Side-chain replacements in a minibinder against a CheC domain protein

The target is a CheC domain protein from Bacillota.

Target sequence: MRAEYIRPFLAAAVEVLKTDFGVDRVERGELRIETSYYTTQEVTAIIGMTGEIEGTAMFGTNKTTARRMVEAVTGTLPPVFDELAESAFAEFGNVVCGRASMLFEQQGWQCTISPPTVVIGRGAIISNGGIQRLVVPLETPLGEVQLAVALRPAGQPARA

Starting binder sequence: RRRIPFDKEAEYRAGDFSLSISFDKDGNPVASLNLLGNPIEITVPPGSPVESIYPLYPDEDDEELR

All structures and effects on binding described here are computed predictions, not laboratory measurements.

The first design makes the replacements p.Ile40Leu and p.Val50Ile in the starting binder, and is expected to leave affinity about the same. Leu40 keeps the isoleucine's contacts with target Thr56 and Asn128 and also reaches Met58 and Ile126. Ile50 lies against target Gly121 and Ala124, as valine does. Small contacts come and go elsewhere, and the starting binder remains the current lead.

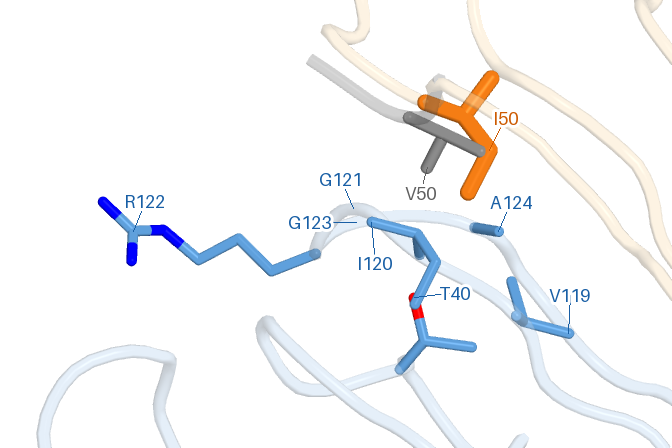
The p.Val50Ile replacement near target Gly121 and Ala124, with the old side chain gray, the new one orange and target residues blue. Only one of the repeated predictions is pictured each time, with dashes for its possible hydrogen bonds; the discussion ignores those that don't recur across predictions.

With p.Ile53Val, predicted affinity hardly moves. Either side chain at this strand position rests against target Val119, so isoleucine's extra methyl group appears dispensable. The replacement is not kept.

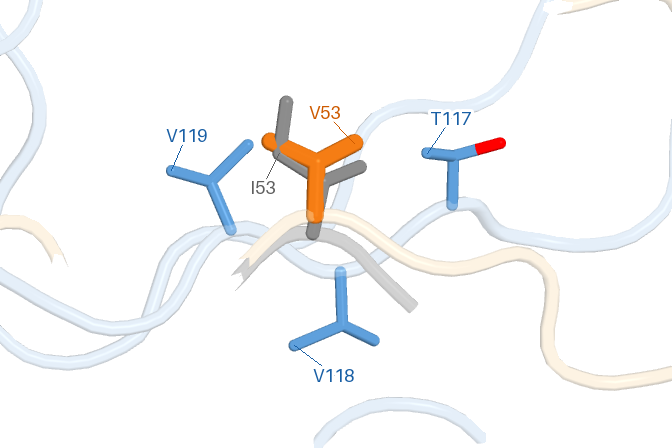
The p.Ile53Val replacement beside target Thr117, Val118 and Val119.

Combining p.Thr43Leu, p.Glu63Asn and p.Glu64Asn is expected to make little difference to affinity. Binder residue 43 hydrogen bonds to target Ile125 backbone to backbone, which leucine can do as well as threonine. Binder positions 63 and 64 have almost no contact with the target before or after. The current lead stands.

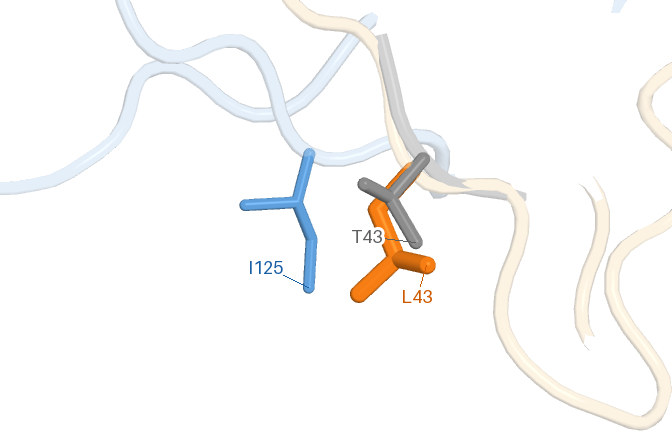
The p.Thr43Leu replacement beside target Ile125.

A design with p.Ile42Gln and p.Tyr57Gln is expected to reduce affinity greatly, and is dropped. In the current lead, strand residue Ile42 meets target Ile126, and loop residue Tyr57 lies against target Pro115. Polar glutamine plausibly suits these nonpolar partners poorly, but the variant cannot be placed reliably on the target, and neither replacement can be blamed alone.

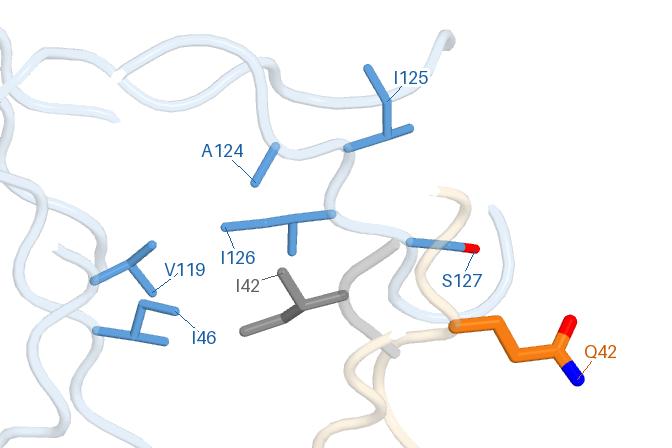
The p.Ile42Gln replacement laid onto the earlier design's pose, near target Ile46, Val119 and Ile126.

Pairing p.Phe17Val with p.Ile53Val is expected to enhance affinity. On its binder strand, Phe17 only grazes target Thr117, whereas Val17 grazes Ser114 and Pro115. Val53 still meets target Val119, and binder Leu35 gains target Ile47, although contacts with target Thr112 and Asn128 are lost. Since p.Ile53Val alone is neutral, the gain seems to need the smaller residue at 17, perhaps because it lets its neighbors settle differently. Both replacements enter the current lead.

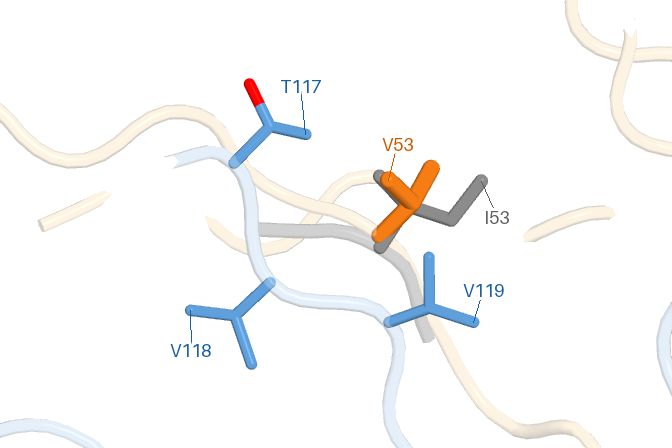
The p.Ile53Val replacement with target Thr117, Val118 and Val119.

The next design carries p.Glu9Pro, p.Ile40Leu and p.Val50Ala, a set expected to enhance affinity. Loop residue Ala50 keeps valine's contacts with target Gly121 and Ala124 and adds a main-chain hydrogen bond to Arg122, suggesting that a small side chain lets the loop approach more closely. Leu40 extends from target Thr56 to Ile126 and Asn128, binder Phe6 now meets target Val119, and binder position 9 stays off the interface. The individual contributions are not separated, and all three replacements are carried forward.

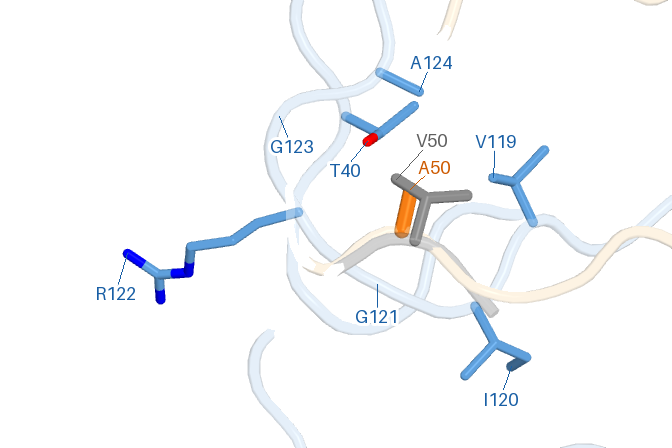
The p.Val50Ala replacement near target Gly121, Arg122 and Ala124.

For p.Ile42Asp, p.Thr43Met and p.Pro55Ser together, the expectation is sharply reduced affinity. No dependable arrangement of the complex emerges. In the current lead, Thr43 bonds through its backbone and Pro55 only brushes target Pro116 and Thr117. A charge in place of binder Ile42, against hydrophobic target Ile126, is therefore a reasonable but unproven suspect. The design is discarded.

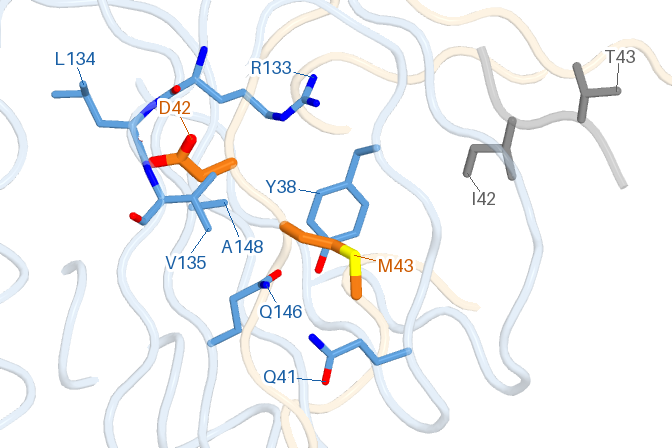
The p.Thr43Met and p.Ile42Asp replacements laid onto the earlier design's pose, with target residues including Tyr38, Gln41 and Leu134.

Introducing p.Arg2Val, p.Pro5Lys and p.Leu56Glu leaves expected affinity essentially unchanged. Binder loop positions 2 and 5 make no lasting target contact in either form. Leu56 touches target Ala90, Pro116 and Val118. Glutamate loses Val118 but keeps the others, along with the backbone hydrogen bond to Pro116. None of the replacements is kept.

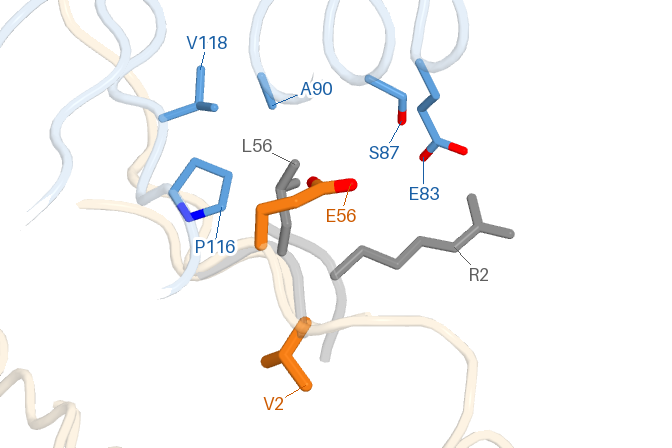
The p.Leu56Glu and p.Arg2Val replacements, with target residues including Ala90, Pro116 and Val118.

On its own, p.Leu56Glu is expected neither to enhance nor to reduce affinity appreciably. This time the glutamate only skims target Pro115, Pro116 and Thr117, without leucine's close packing or backbone bond. The contacts do not explain why this costs so little. The current lead is unchanged.

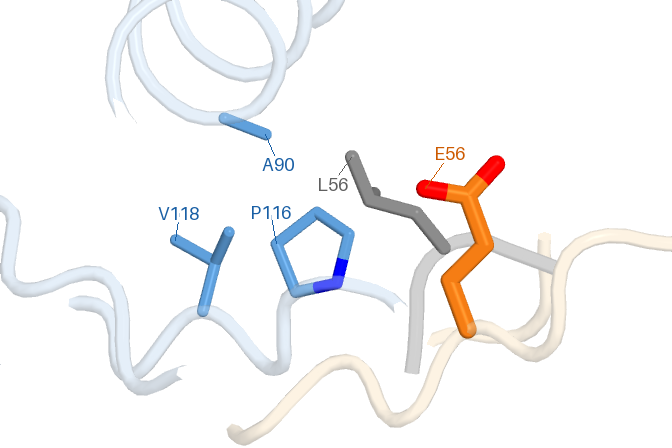
The p.Leu56Glu replacement near target Ala90, Pro116 and Val118.

The replacement p.Pro49Glu is expected to enhance affinity. Proline in this binder loop simply leans on target Arg122. Glutamate keeps that contact and adds a salt bridge and a backbone hydrogen bond to the same arginine, while binder Ser48 gains hydrogen bonds to the backbone of target Gly123 and Ala124. Unlike proline, glutamate offers a negative charge, an amide hydrogen and a more flexible backbone. These apparently outweigh its closeness to the like charge of target Glu42, and Glu49 joins the current lead.

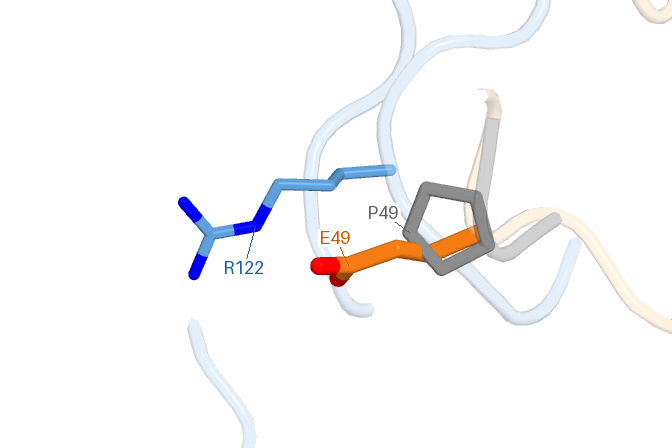
The p.Pro49Glu replacement beside target Arg122.

A design with p.Ser52Phe is expected to reduce affinity. Ser52, on a binder strand, pairs its backbone with target Ile120. Phe52 loses that bond and lies against target Thr117 and Val119, while binder Val53 takes up a backbone bond to target Val118 and binder Ser48 loses its hold on target Gly123. The pattern suggests that, in this design, the strand slips out of its former alignment. The current lead keeps serine.

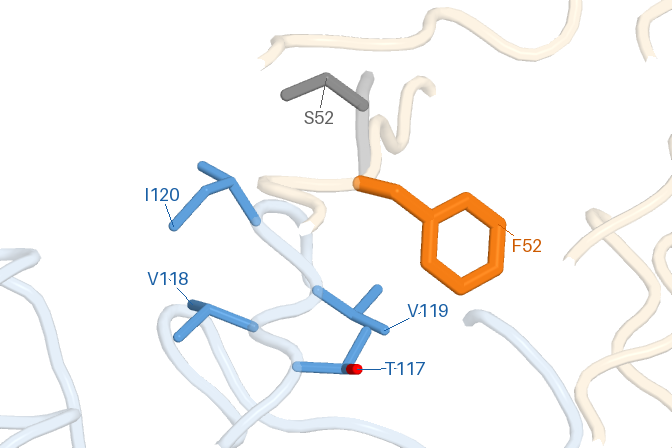
The p.Ser52Phe replacement with target Thr117 through Ile120.

Making p.Pro5Lys alone has no appreciable effect on predicted affinity. Neither residue engages the target steadily from this binder loop, so the added charge has no evident partner. It is not adopted.

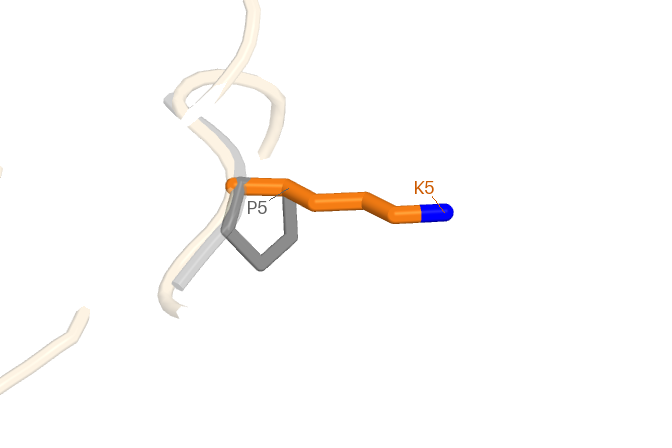
The p.Pro5Lys replacement, with no target residue close enough to be drawn.

With p.Tyr54Arg, affinity is expected to be enhanced. The tyrosine's contact is a backbone hydrogen bond to target Val118. Arginine preserves this strand pairing, and its long, positive side chain reaches Glu86 on a target helix, resting against it and forming a salt bridge. That charge pairing probably accounts for the gain, and Arg54 is carried forward.

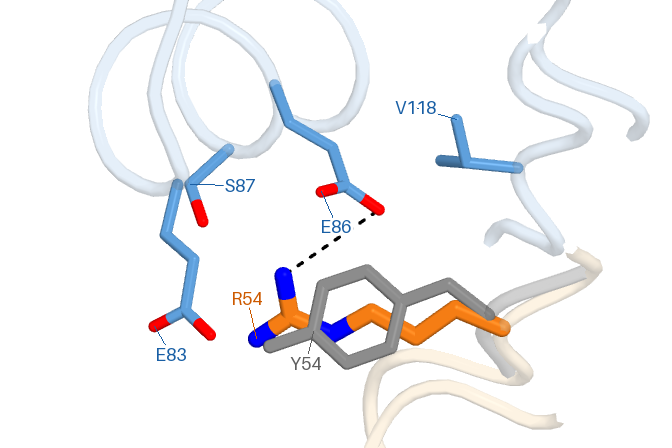
The p.Tyr54Arg replacement with target Glu83, Glu86, Ser87 and Val118.

The combination of p.Asn34Ser, p.Ser52Phe and p.Pro58Ala is expected to enhance affinity, and becomes the current lead. Here Phe52 retains serine's backbone bond to target Ile120 and adds packing against Ile120 and Glu86. Binder Arg54 gains hydrogen bonds to target Ser87 and the backbone of Glu83. Binder position 34 has no steady target contact either way, and Ala58 gives up proline's contact with target Pro115. The contrast with the earlier p.Ser52Phe design shows the importance of context. Arg54 may now hold the strand in alignment, although the accompanying replacements could also be responsible.

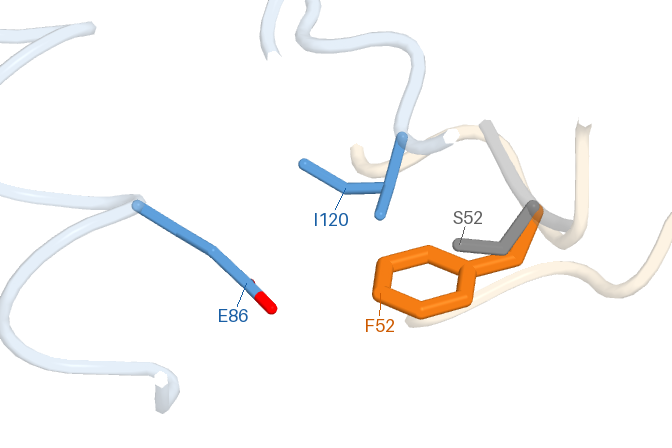
The p.Ser52Phe replacement with target Glu86 and Ile120.

Together, p.Pro45Ser and p.Val53Met are expected to reduce affinity. Ser45 loses the loop proline's contact with target Ile125. Where Val53 only brushes the target strand, Met53 presses against target Glu86, Val118 and Ile120 and bonds to the Val118 backbone. Binder Phe52 now meets target Thr117, while binder Leu33 loses that contact and binder Ser48 loses bonds to target Arg122 and Gly123. This again looks like a shifted strand, with one residue gaining at the expense of others. Neither replacement is kept.

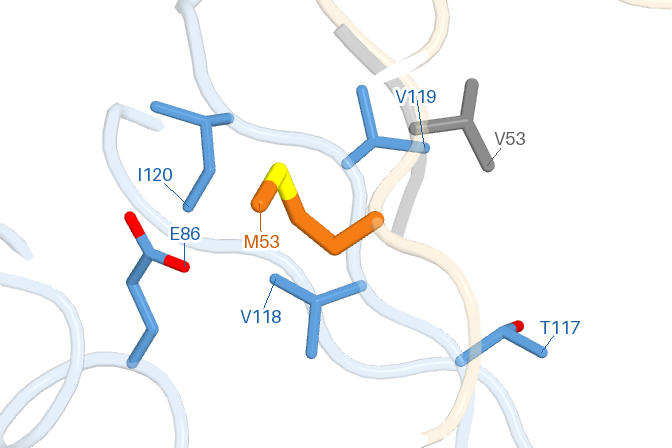
The p.Val53Met replacement near target Glu86, Val118 and Ile120.

A design bearing p.Ser48Tyr, p.Ala50Asp and p.Leu56Ile is expected to reduce affinity severely. Ser48 bonds to the backbone of target Arg122, Gly123 and Ala124, whereas bulky Tyr48 engages only Arg122. Binder residues 49 and 50 both lose their backbone bonds to that arginine. Ile56 keeps leucine's contacts apart from target Ser87, so disruption of the binder loop at 48 to 50 is the likelier cause. The current lead stays.

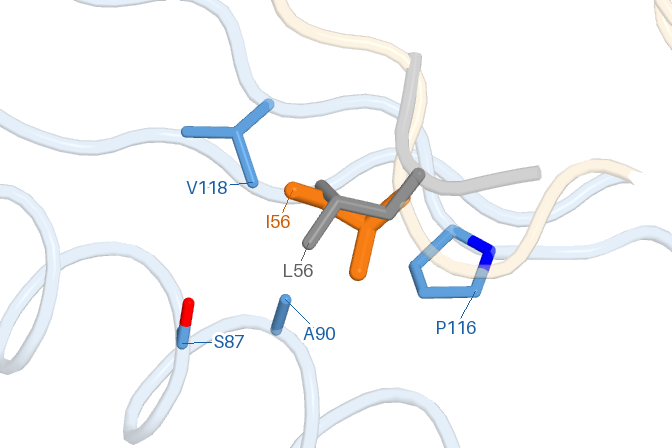
The p.Leu56Ile replacement with target Ser87, Ala90, Pro116 and Val118.

From p.Leu33Ser alone, a large reduction in affinity is expected. Leu33 reaches from a binder strand to target Thr117, a contact that small, polar serine does not maintain. Binder Leu35 also loses target Ile46 and Ile47, and binder Val17 loses target Pro115. New contacts from binder Leu40 to target Ile46 and Thr117, and a salt bridge from binder Glu51 to target Lys63, do not compensate. Leu33 appears to support a whole hydrophobic cluster, and it is retained.

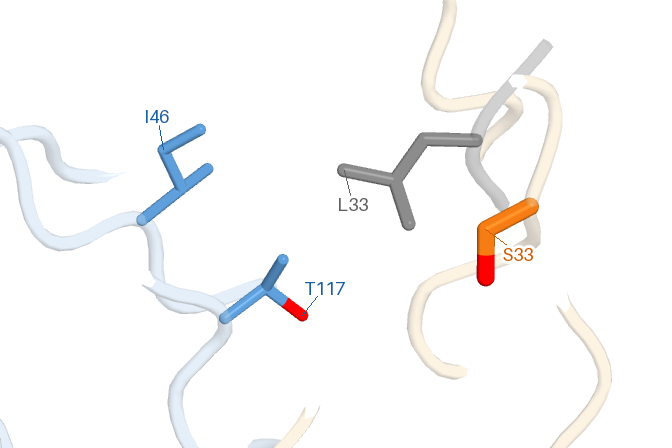
The p.Leu33Ser replacement with target Ile46 and Thr117.

The best design overall carries p.Glu9Pro, p.Phe17Val, p.Asn34Ser, p.Ile40Leu, p.Pro49Glu, p.Val50Ala, p.Ser52Phe, p.Ile53Val, p.Tyr54Arg and p.Pro58Ala. Together they are expected to enhance affinity greatly over the starting binder, and the interface is predicted with confidence.

Final binder sequence: RRRIPFDKPAEYRAGDVSLSISFDKDGNPVASLSLLGNPLEITVPPGSEAEFVRPLYADEDDEELR

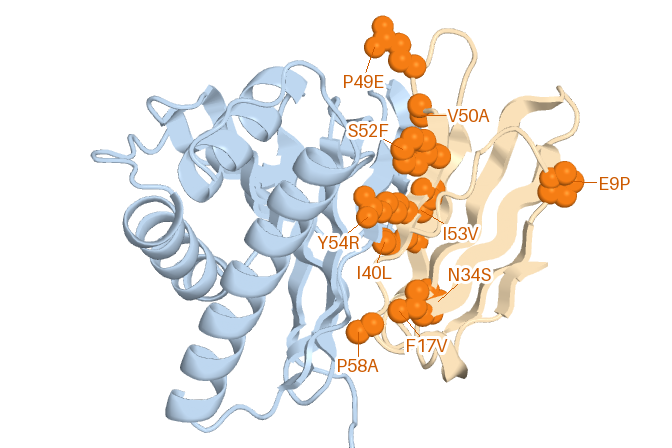
The whole final complex, with the target pale blue, the binder pale orange and side chains that differ from the start as orange spheres.

Against this target, the predictions favor a binder that pairs its backbone with the target's strands. Binder residues 41 and 43 bond to target Ser127 and Ile125, and binder residues 51, 52, 54 and 56 bond along target Ile120, Val118 and Pro116. Hydrophobic side chains back up this pairing: binder Leu33 on target Thr117, binder Leu35 on target Ile46 to Gly48, binder Leu36 around target Met49 and Ile113, and binder Leu40 and Ile42 on target Ile126.

Around that core, the predictions favor complementary charges, with binder Glu49 facing target Arg122 and binder Arg54 joining Arg3 at target Glu86. The best design has small residues at binder positions 48 and 50, where the loop bonds closely to the target backbone. Phenylalanine at binder position 52 seems suitable only where the strand keeps its alignment, while position 56 tolerates glutamate as well as leucine.

The clearest thing to avoid is a small polar residue at binder position 33. Combined replacements also argue, less directly, against polar or charged residues at 42, against tyrosine at 48 with aspartate at 50, and against serine at 45 with methionine at 53. Added contacts tend to enhance predicted affinity when they leave the existing backbone pairing and hydrophobic core in place.